Client: The target is the DUF3303 domain-containing protein from Thermoplasma.

Target sequence: MAFVIFKSKGDDENAINNFLQEDRVSRMTVLKRDGSMYGEDGTIYLFEGNDEAVNYVKSIKPASMVELDSKEAEKIYRKIKEENDNAEEGMGFVFG

Starting minibinder: SLEKLARQFHAIADKIIRQEKISRAESFRYTNIIEGIYKSSVEWRKNPSLREKQRDKLLNEIKKKAPPNSRIGKLLLFALKIFFSQ

A model of the two together, with the target as the first chain:
């Protein structure tokens, strides 16, 4: 499972919305987060897929979105995955 | 920290979204609400006079956008309660 993270400062909402609704992109797993929770300005978008799917989104992303450095992206990805792995305990706490 | 709590609520929401096969458009509405709750909490803690107005605004947004009696709605209401506790 490959991944990539893009950052946007929110100054091109129409292009970003069109990108997200593109046929192949719309079928990918995407997580959207406020970047401030991860030490980034703006909004981050995490895409997961096979190598072909990840390369595709890199090739068509709007100019307003910037691919995060791979070292920083890996740190963010690991943090999200760790927190998602621990979500089962949170489900029990919230819902009993 | 508020930041860690926000990430925990996002993780729980992600699990519900996956389990219930919530669409991307709908899921972005909920994750945007979580981020709104977090940012509003940071803001009212700096200026406590904003607390009630911001809480009421977010409560109305949750009621408008989340299905009644849904797990995602209950999560958002719980997050609002926690982030707006003193």
């Amino acid at each position: 499972m490959a991944f990539v993270i893009f950052k946007s400062k929110g100054d091109d909402e129409n292009a970003i919305n069109n990108f997200l609704q593109e046929d192949r992109v719309s079928r990918m797993t995407v997580l959207k987060r406020d970047g401030s929770m991860y030490g980034e300005d703006g909004t981050i978008y995490l895409f997961e897929g096979n190598d072909e799917a990840v390369n595709y989104v890199k090739s068509i992303k709007p100019a307003s979105m910037v691919e995060l450095d791979s070292k920083e992206a890996e740190k963010i990805y690991r943090k999200i995955k760790e927190e998602n792995d621990n979500a089962e305990e949170g489900m029990g706490f919230v819902f009993g | 920290s508020l930041e860690k709590l926000a990430r925990q609520f996002h993780a729980i929401a992600d699990k519900i979204i996956r389990q219930e096969k919530i669409s991307r458009a709908e899921s972005f509405r909920y994750t945007n609400i979580i981020e709104g709750i977090y940012k509003s909490s940071v803001e009212w803690r700096k200026n406590p006079s904003l607390r009630e107005k911001q809480r009421d605004k977010l409560l109305n947004e949750i009621k408008k956008k989340a299905p009644p009696n849904s797990r995602i709605g209950k999560l958002l209401l719980f997050a609002l309660k926690i982030f707006f506790s003193q």

Consultant: However plausible they look, the structures and binding effects here are all predicted, not measured.

Client: What does the first trial, I16->R in the binder's helix 1, do?

Consultant: It ranks far lower than the starting design, which remains the template, meaning the best design so far. I16 rests against the target's M91 and F95, and with arginine no reliable binding mode emerges. That greasy patch probably cannot accommodate a charge.

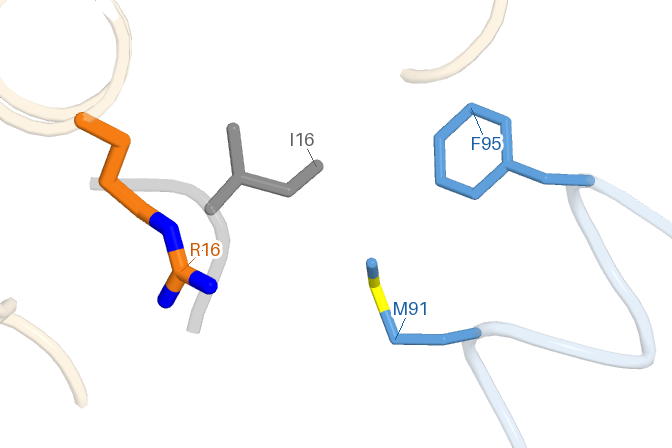
I16->R is overlaid on the earlier pose, with the old side chain gray, the new one orange, and target M91 and F95 blue. In every panel, a dashed line is a polar contact in that particular model; the text goes by what most predictions agree on, which may be fewer bonds.

Client: What about I12->W, one turn earlier?

Consultant: That is a predicted loss, so isoleucine stays. I12 fits against target G90 and M91, whereas tryptophan meets A87 and M91. Binder E3, L75 and F78 also lose touch with target M37, V94 and F93 respectively, suggesting that the bulky ring disturbs the wider fit.

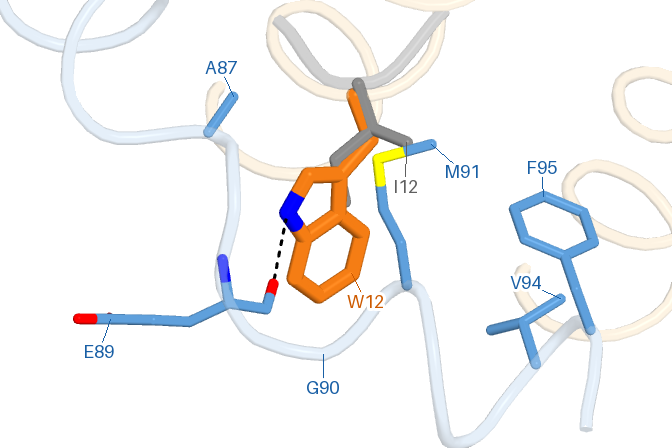
I12->W is shown with target A87, G90, M91 and V94.

Client: And E35->Q, in helix 2?

Consultant: The ranking hardly moves, and the template keeps E35. Glutamine removes a negative charge beside target D34 and still touches that residue, but loses the hydrogen bond to its backbone. The effects may cancel.

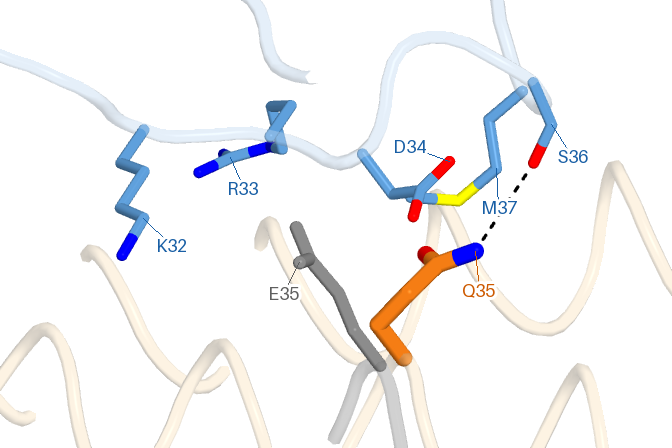
E35->Q appears beside target K32, R33, D34 and M37.

Client: How does R24->Q, earlier in that helix, fare?

Consultant: It outperforms the template in silico and takes its place. Arginine hydrogen-bonds to the target backbone at L20, V25, S26 and M28. Glutamine keeps the bonds to V25 and M28 and still lies against S26 and V30. The contacts alone don't explain the gain, though a shorter, neutral side chain may be cheaper to hold there.

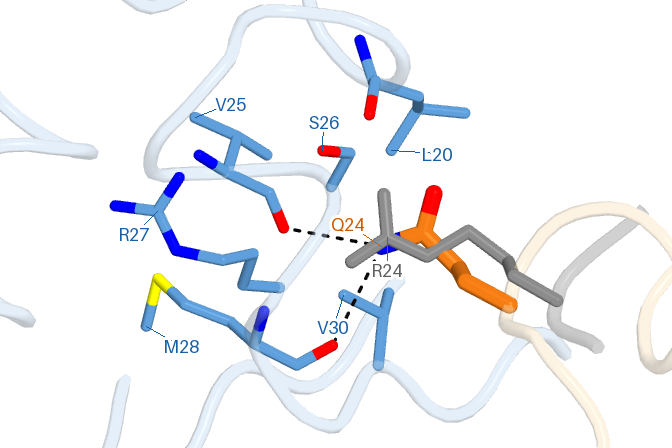
R24->Q is shown with target L20, V25, S26, M28 and V30.

Client: What happens with E3->I/R7->H/D14->T/Q24->L, across helices 1 and 2?

Consultant: The predicted effect is strongly negative, and the set is dropped. In the template, E3 touches target M37, R7 and D14 form salt bridges with target E83 and R33, and Q24 bonds to the target backbone. The variant cannot be placed with confidence. Losing those polar links is a likely cause, but no single mutation can be blamed.

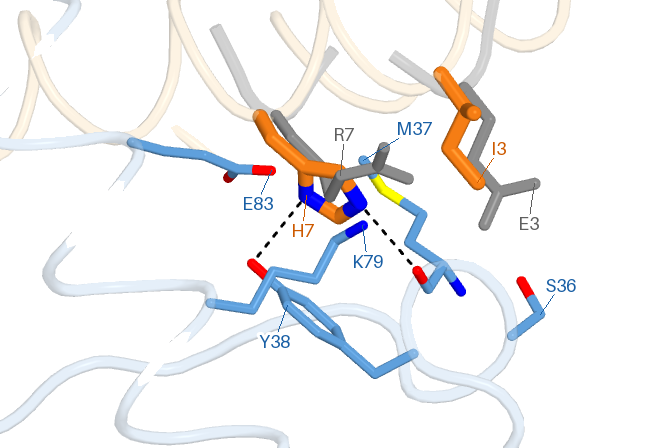
E3->I/R7->H is shown with target M37, Y38, K79 and E83.

Client: What about K15->P, in helix 1?

Consultant: The modelled interaction gets much weaker, so lysine stays. K15 lies along target A87, E88 and M91, forming a salt bridge with E88. Proline retains only M91, and binder A11 and I12 lose contacts too. Lacking a backbone NH, it probably distorts the helix.

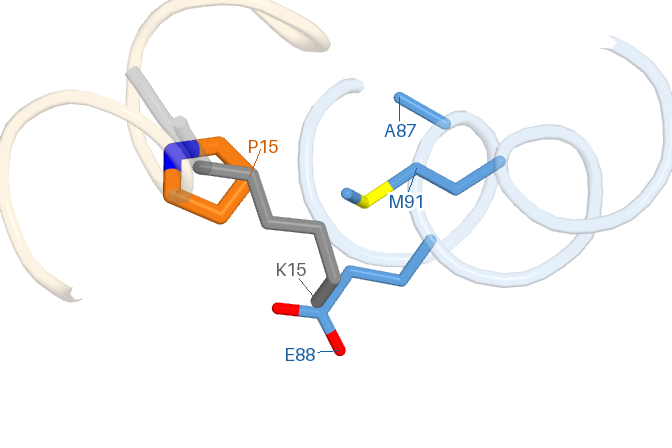
K15->P appears with target A87, E88 and M91.

Client: And T31->N, in helix 2?

Consultant: It brings a large predicted loss and is discarded. T31 only grazes target K32, yet asparagine leaves no dependable model of the complex. So faint a contact doesn't account for the result.

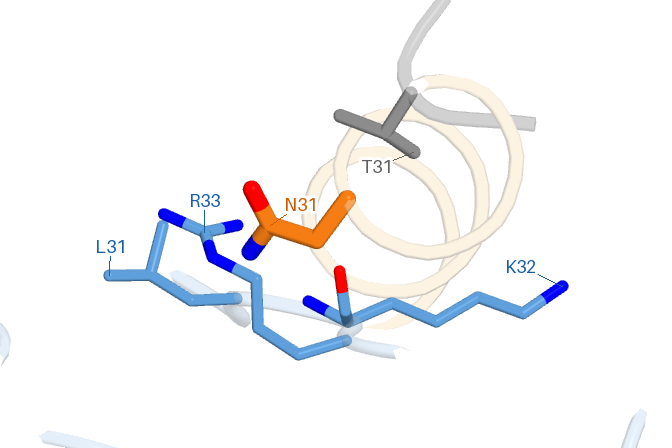
T31->N is overlaid on the earlier pose, near target L31, K32 and R33.

Client: Back at binder position 35, what does E35->D do?

Consultant: It ranks higher and becomes the template. Aspartate keeps the hydrogen bond to the backbone of target D34, without the close approach of like charges. That may be why it helps where glutamine, which loses the bond, does not. The gain comes even though binder I12 and I16 slip away from target M91, and Q24 loses its bond to target M28.

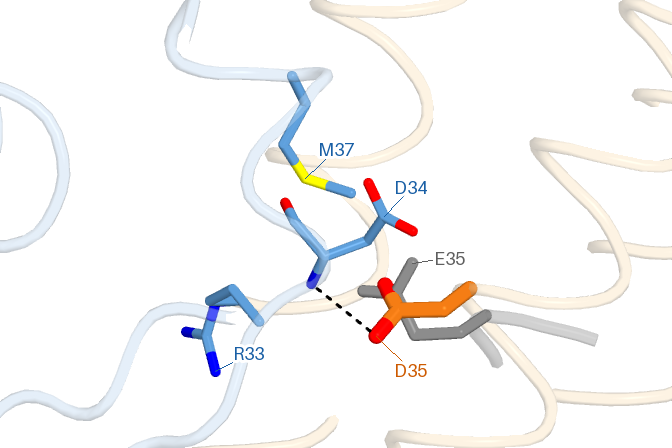
E35->D is shown with target R33, D34 and M37.

Client: How about K39->R, a turn further on?

Consultant: The predicted effect is neutral, so K39 stays. Both side chains form a salt bridge with target D34, and either positive group seems to serve.

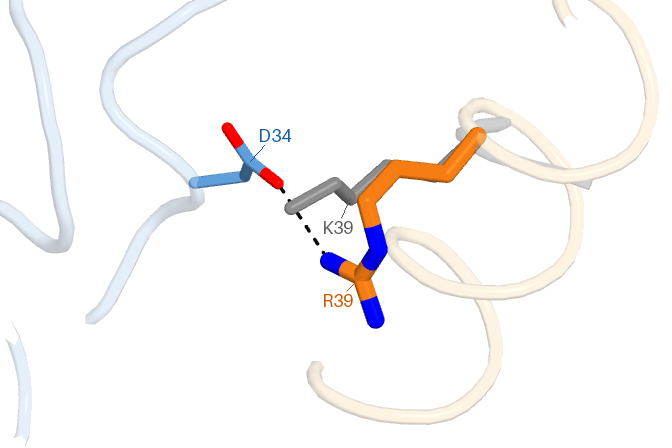
K39->R appears beside target D34.

Client: What comes of F28->I, also in helix 2?

Consultant: It gives a predicted gain and is carried forward. Isoleucine covers target V30 and K32, just as the ring does, while binder Q24 regains contact with target S26 and its bond to the M28 backbone. The smaller hydrophobic group may let this end of the helix settle better.

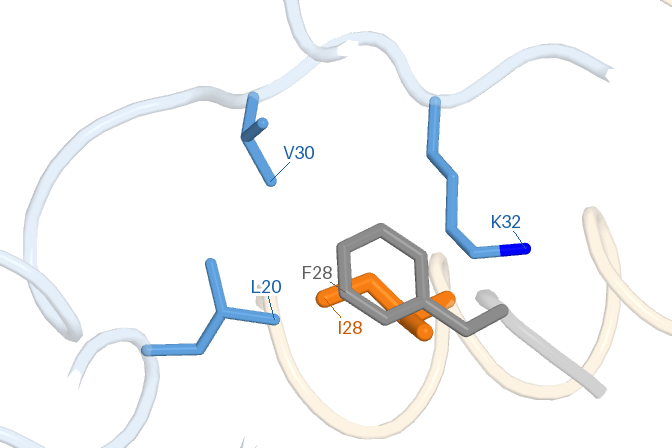
F28->I is shown with target L20, V30 and K32.

Client: And Q19->E, in helix 1?

Consultant: It ranks level with the template and is not kept. Q19 merely brushes target M91, and glutamate has no lasting contact, so the position appears peripheral. Binder K74 comes to rest on target F95, without evident benefit.

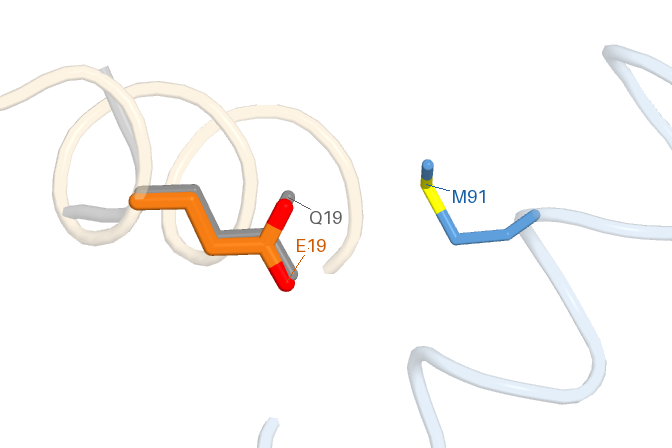
Q19->E appears with target M91.

Client: What does L75->A do in helix 4?

Consultant: It performs about the same in silico, and leucine remains. L75 leans on target V94, while alanine only skims V94 and F95. That leucine contact apparently contributes little.

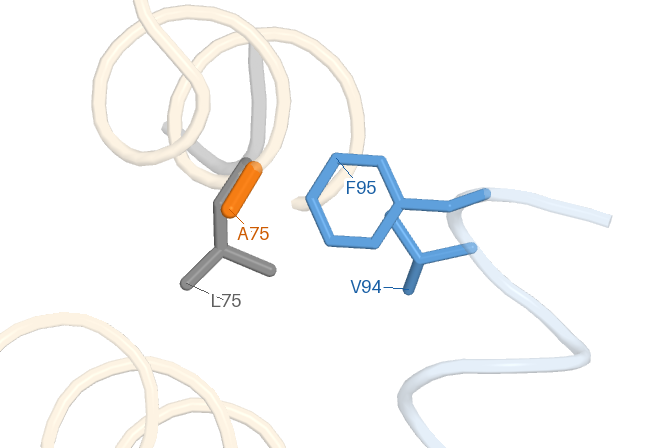
L75->A is shown with target V94 and F95.

Client: How does E3->P/T31->S/N32->D/Q54->L fare?

Consultant: The modelled interaction gets stronger, and all four mutations enter the template. In helix 2, D32 replaces a hydrogen bond to target K32 with a salt bridge, while S31, like threonine, only grazes target K32 and R33. P3 sits more fully on target M37, in the first turn of helix 1, where proline is generally tolerated. Position 54, in helix 3, makes no stable target contact either way. The salt bridge is an appealing explanation, but this trial doesn't isolate it.

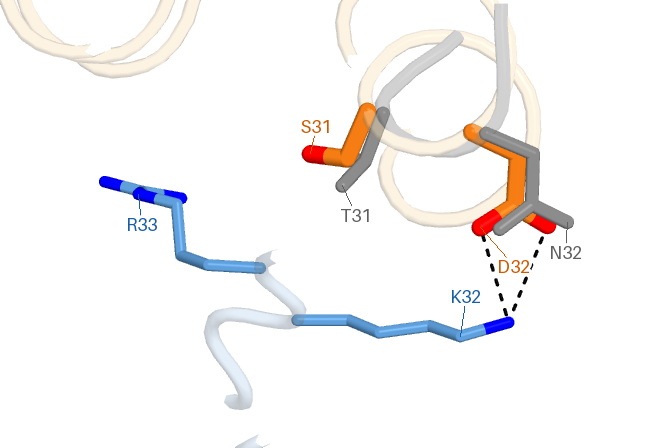
T31->S/N32->D is shown with target K32 and R33.

Client: Returning to helix 1, what about I12->V?

Consultant: There is no clear predicted change, so I12 stays. Valine keeps target M91 but no longer reaches G90. Taken with the tryptophan result, this suggests the site accepts slight trimming more readily than added bulk.

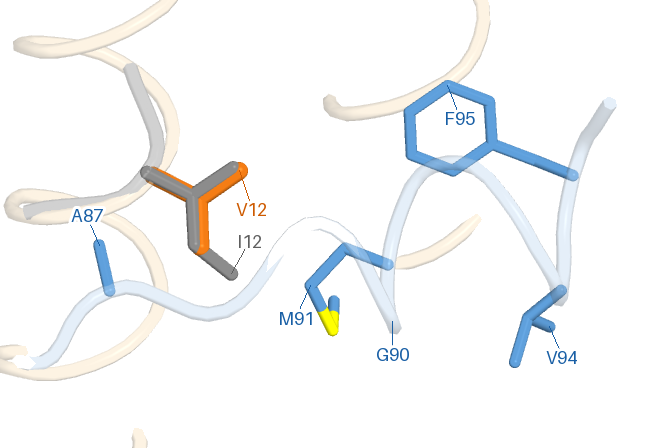
I12->V appears with target A87, G90, M91 and V94.

Client: And K74->R, in helix 4?

Consultant: The ranking is essentially unchanged, and the template keeps lysine. Arginine lies against target F95, which lysine scarcely reaches, but extra contact here seems to add little.

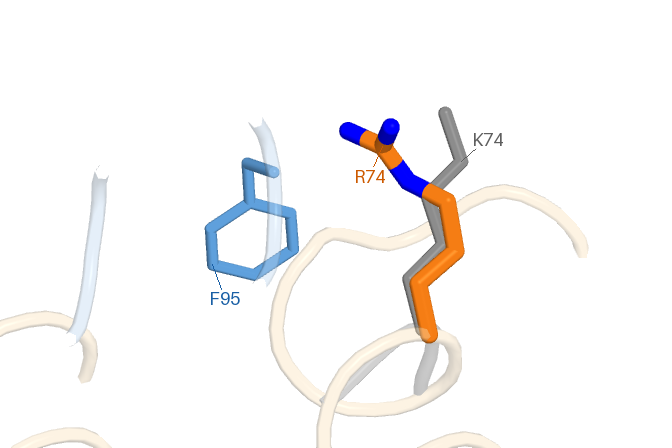
K74->R is shown beside target F95.

Client: What does D32->Y do in helix 2?

Consultant: It underperforms in silico, so aspartate stays. Tyrosine still touches target K32 but cannot form the salt bridge. Binder D35 pairs with that lysine instead, and P3 loses contact with target M37. This supports a role for negative charge at position 32 itself, although the ring's bulk may also matter.

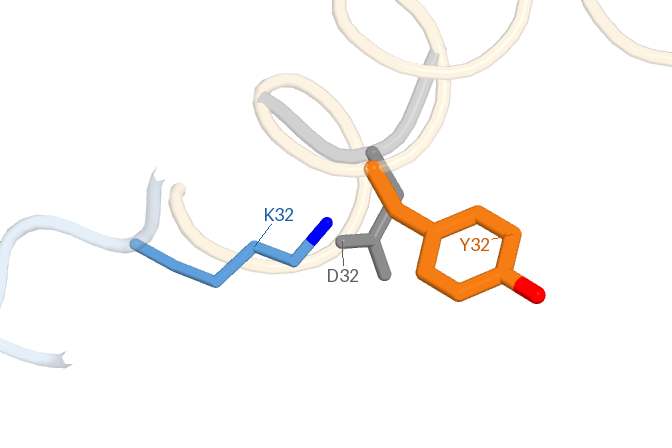
D32->Y appears beside target K32.

Client: Which design is best overall?

Consultant: The one carrying E3->P/R24->Q/F28->I/T31->S/N32->D/E35->D/Q54->L. It ranks far higher than the start, and its interface is predicted with confidence.

Final sequence: SLPKLARQFHAIADKIIRQEKISQAESIRYSDIIDGIYKSSVEWRKNPSLREKLRDKLLNEIKKKAPPNSRIGKLLLFALKIFFSQ

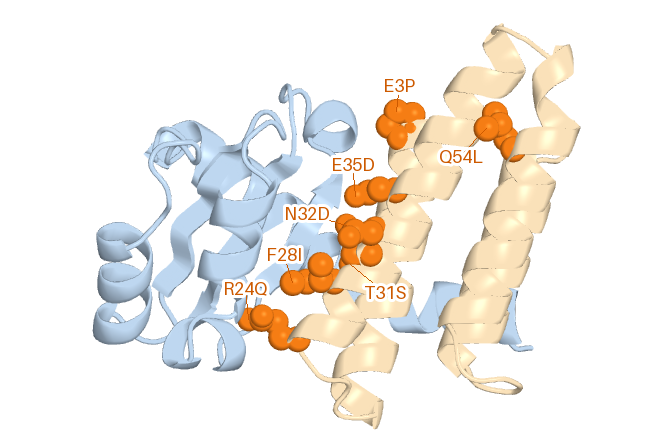
The final complex shows the target in pale blue and the binder in pale orange, with side chains that differ from the start as orange spheres.

Client: So what does this target want from a binder?

Consultant: The predictions favor a helix 1 that offers moderately sized hydrophobic side chains, I12 and I16, to target G90, M91 and F95. Alongside them, binder R7, D14 and K15 pair with target E83, R33 and E88, though R7 and D14 are never changed alone.

On helix 2, they favor fairly compact residues: glutamine at 24 to bond with the target backbone, isoleucine at 28 against target V30, and aspartates at 32 and 35 for target K32 and the D34 backbone. Either lysine or arginine at 39 complements the charge of D34. Binder positions 19, 74 and 75 seem indifferent to the mutations tried.

The predictions argue against arginine at 16, large aromatic rings at 12 or 32, proline at 15, and replacing several polar anchors at once. They also disfavor asparagine at 31, where threonine and serine both fit.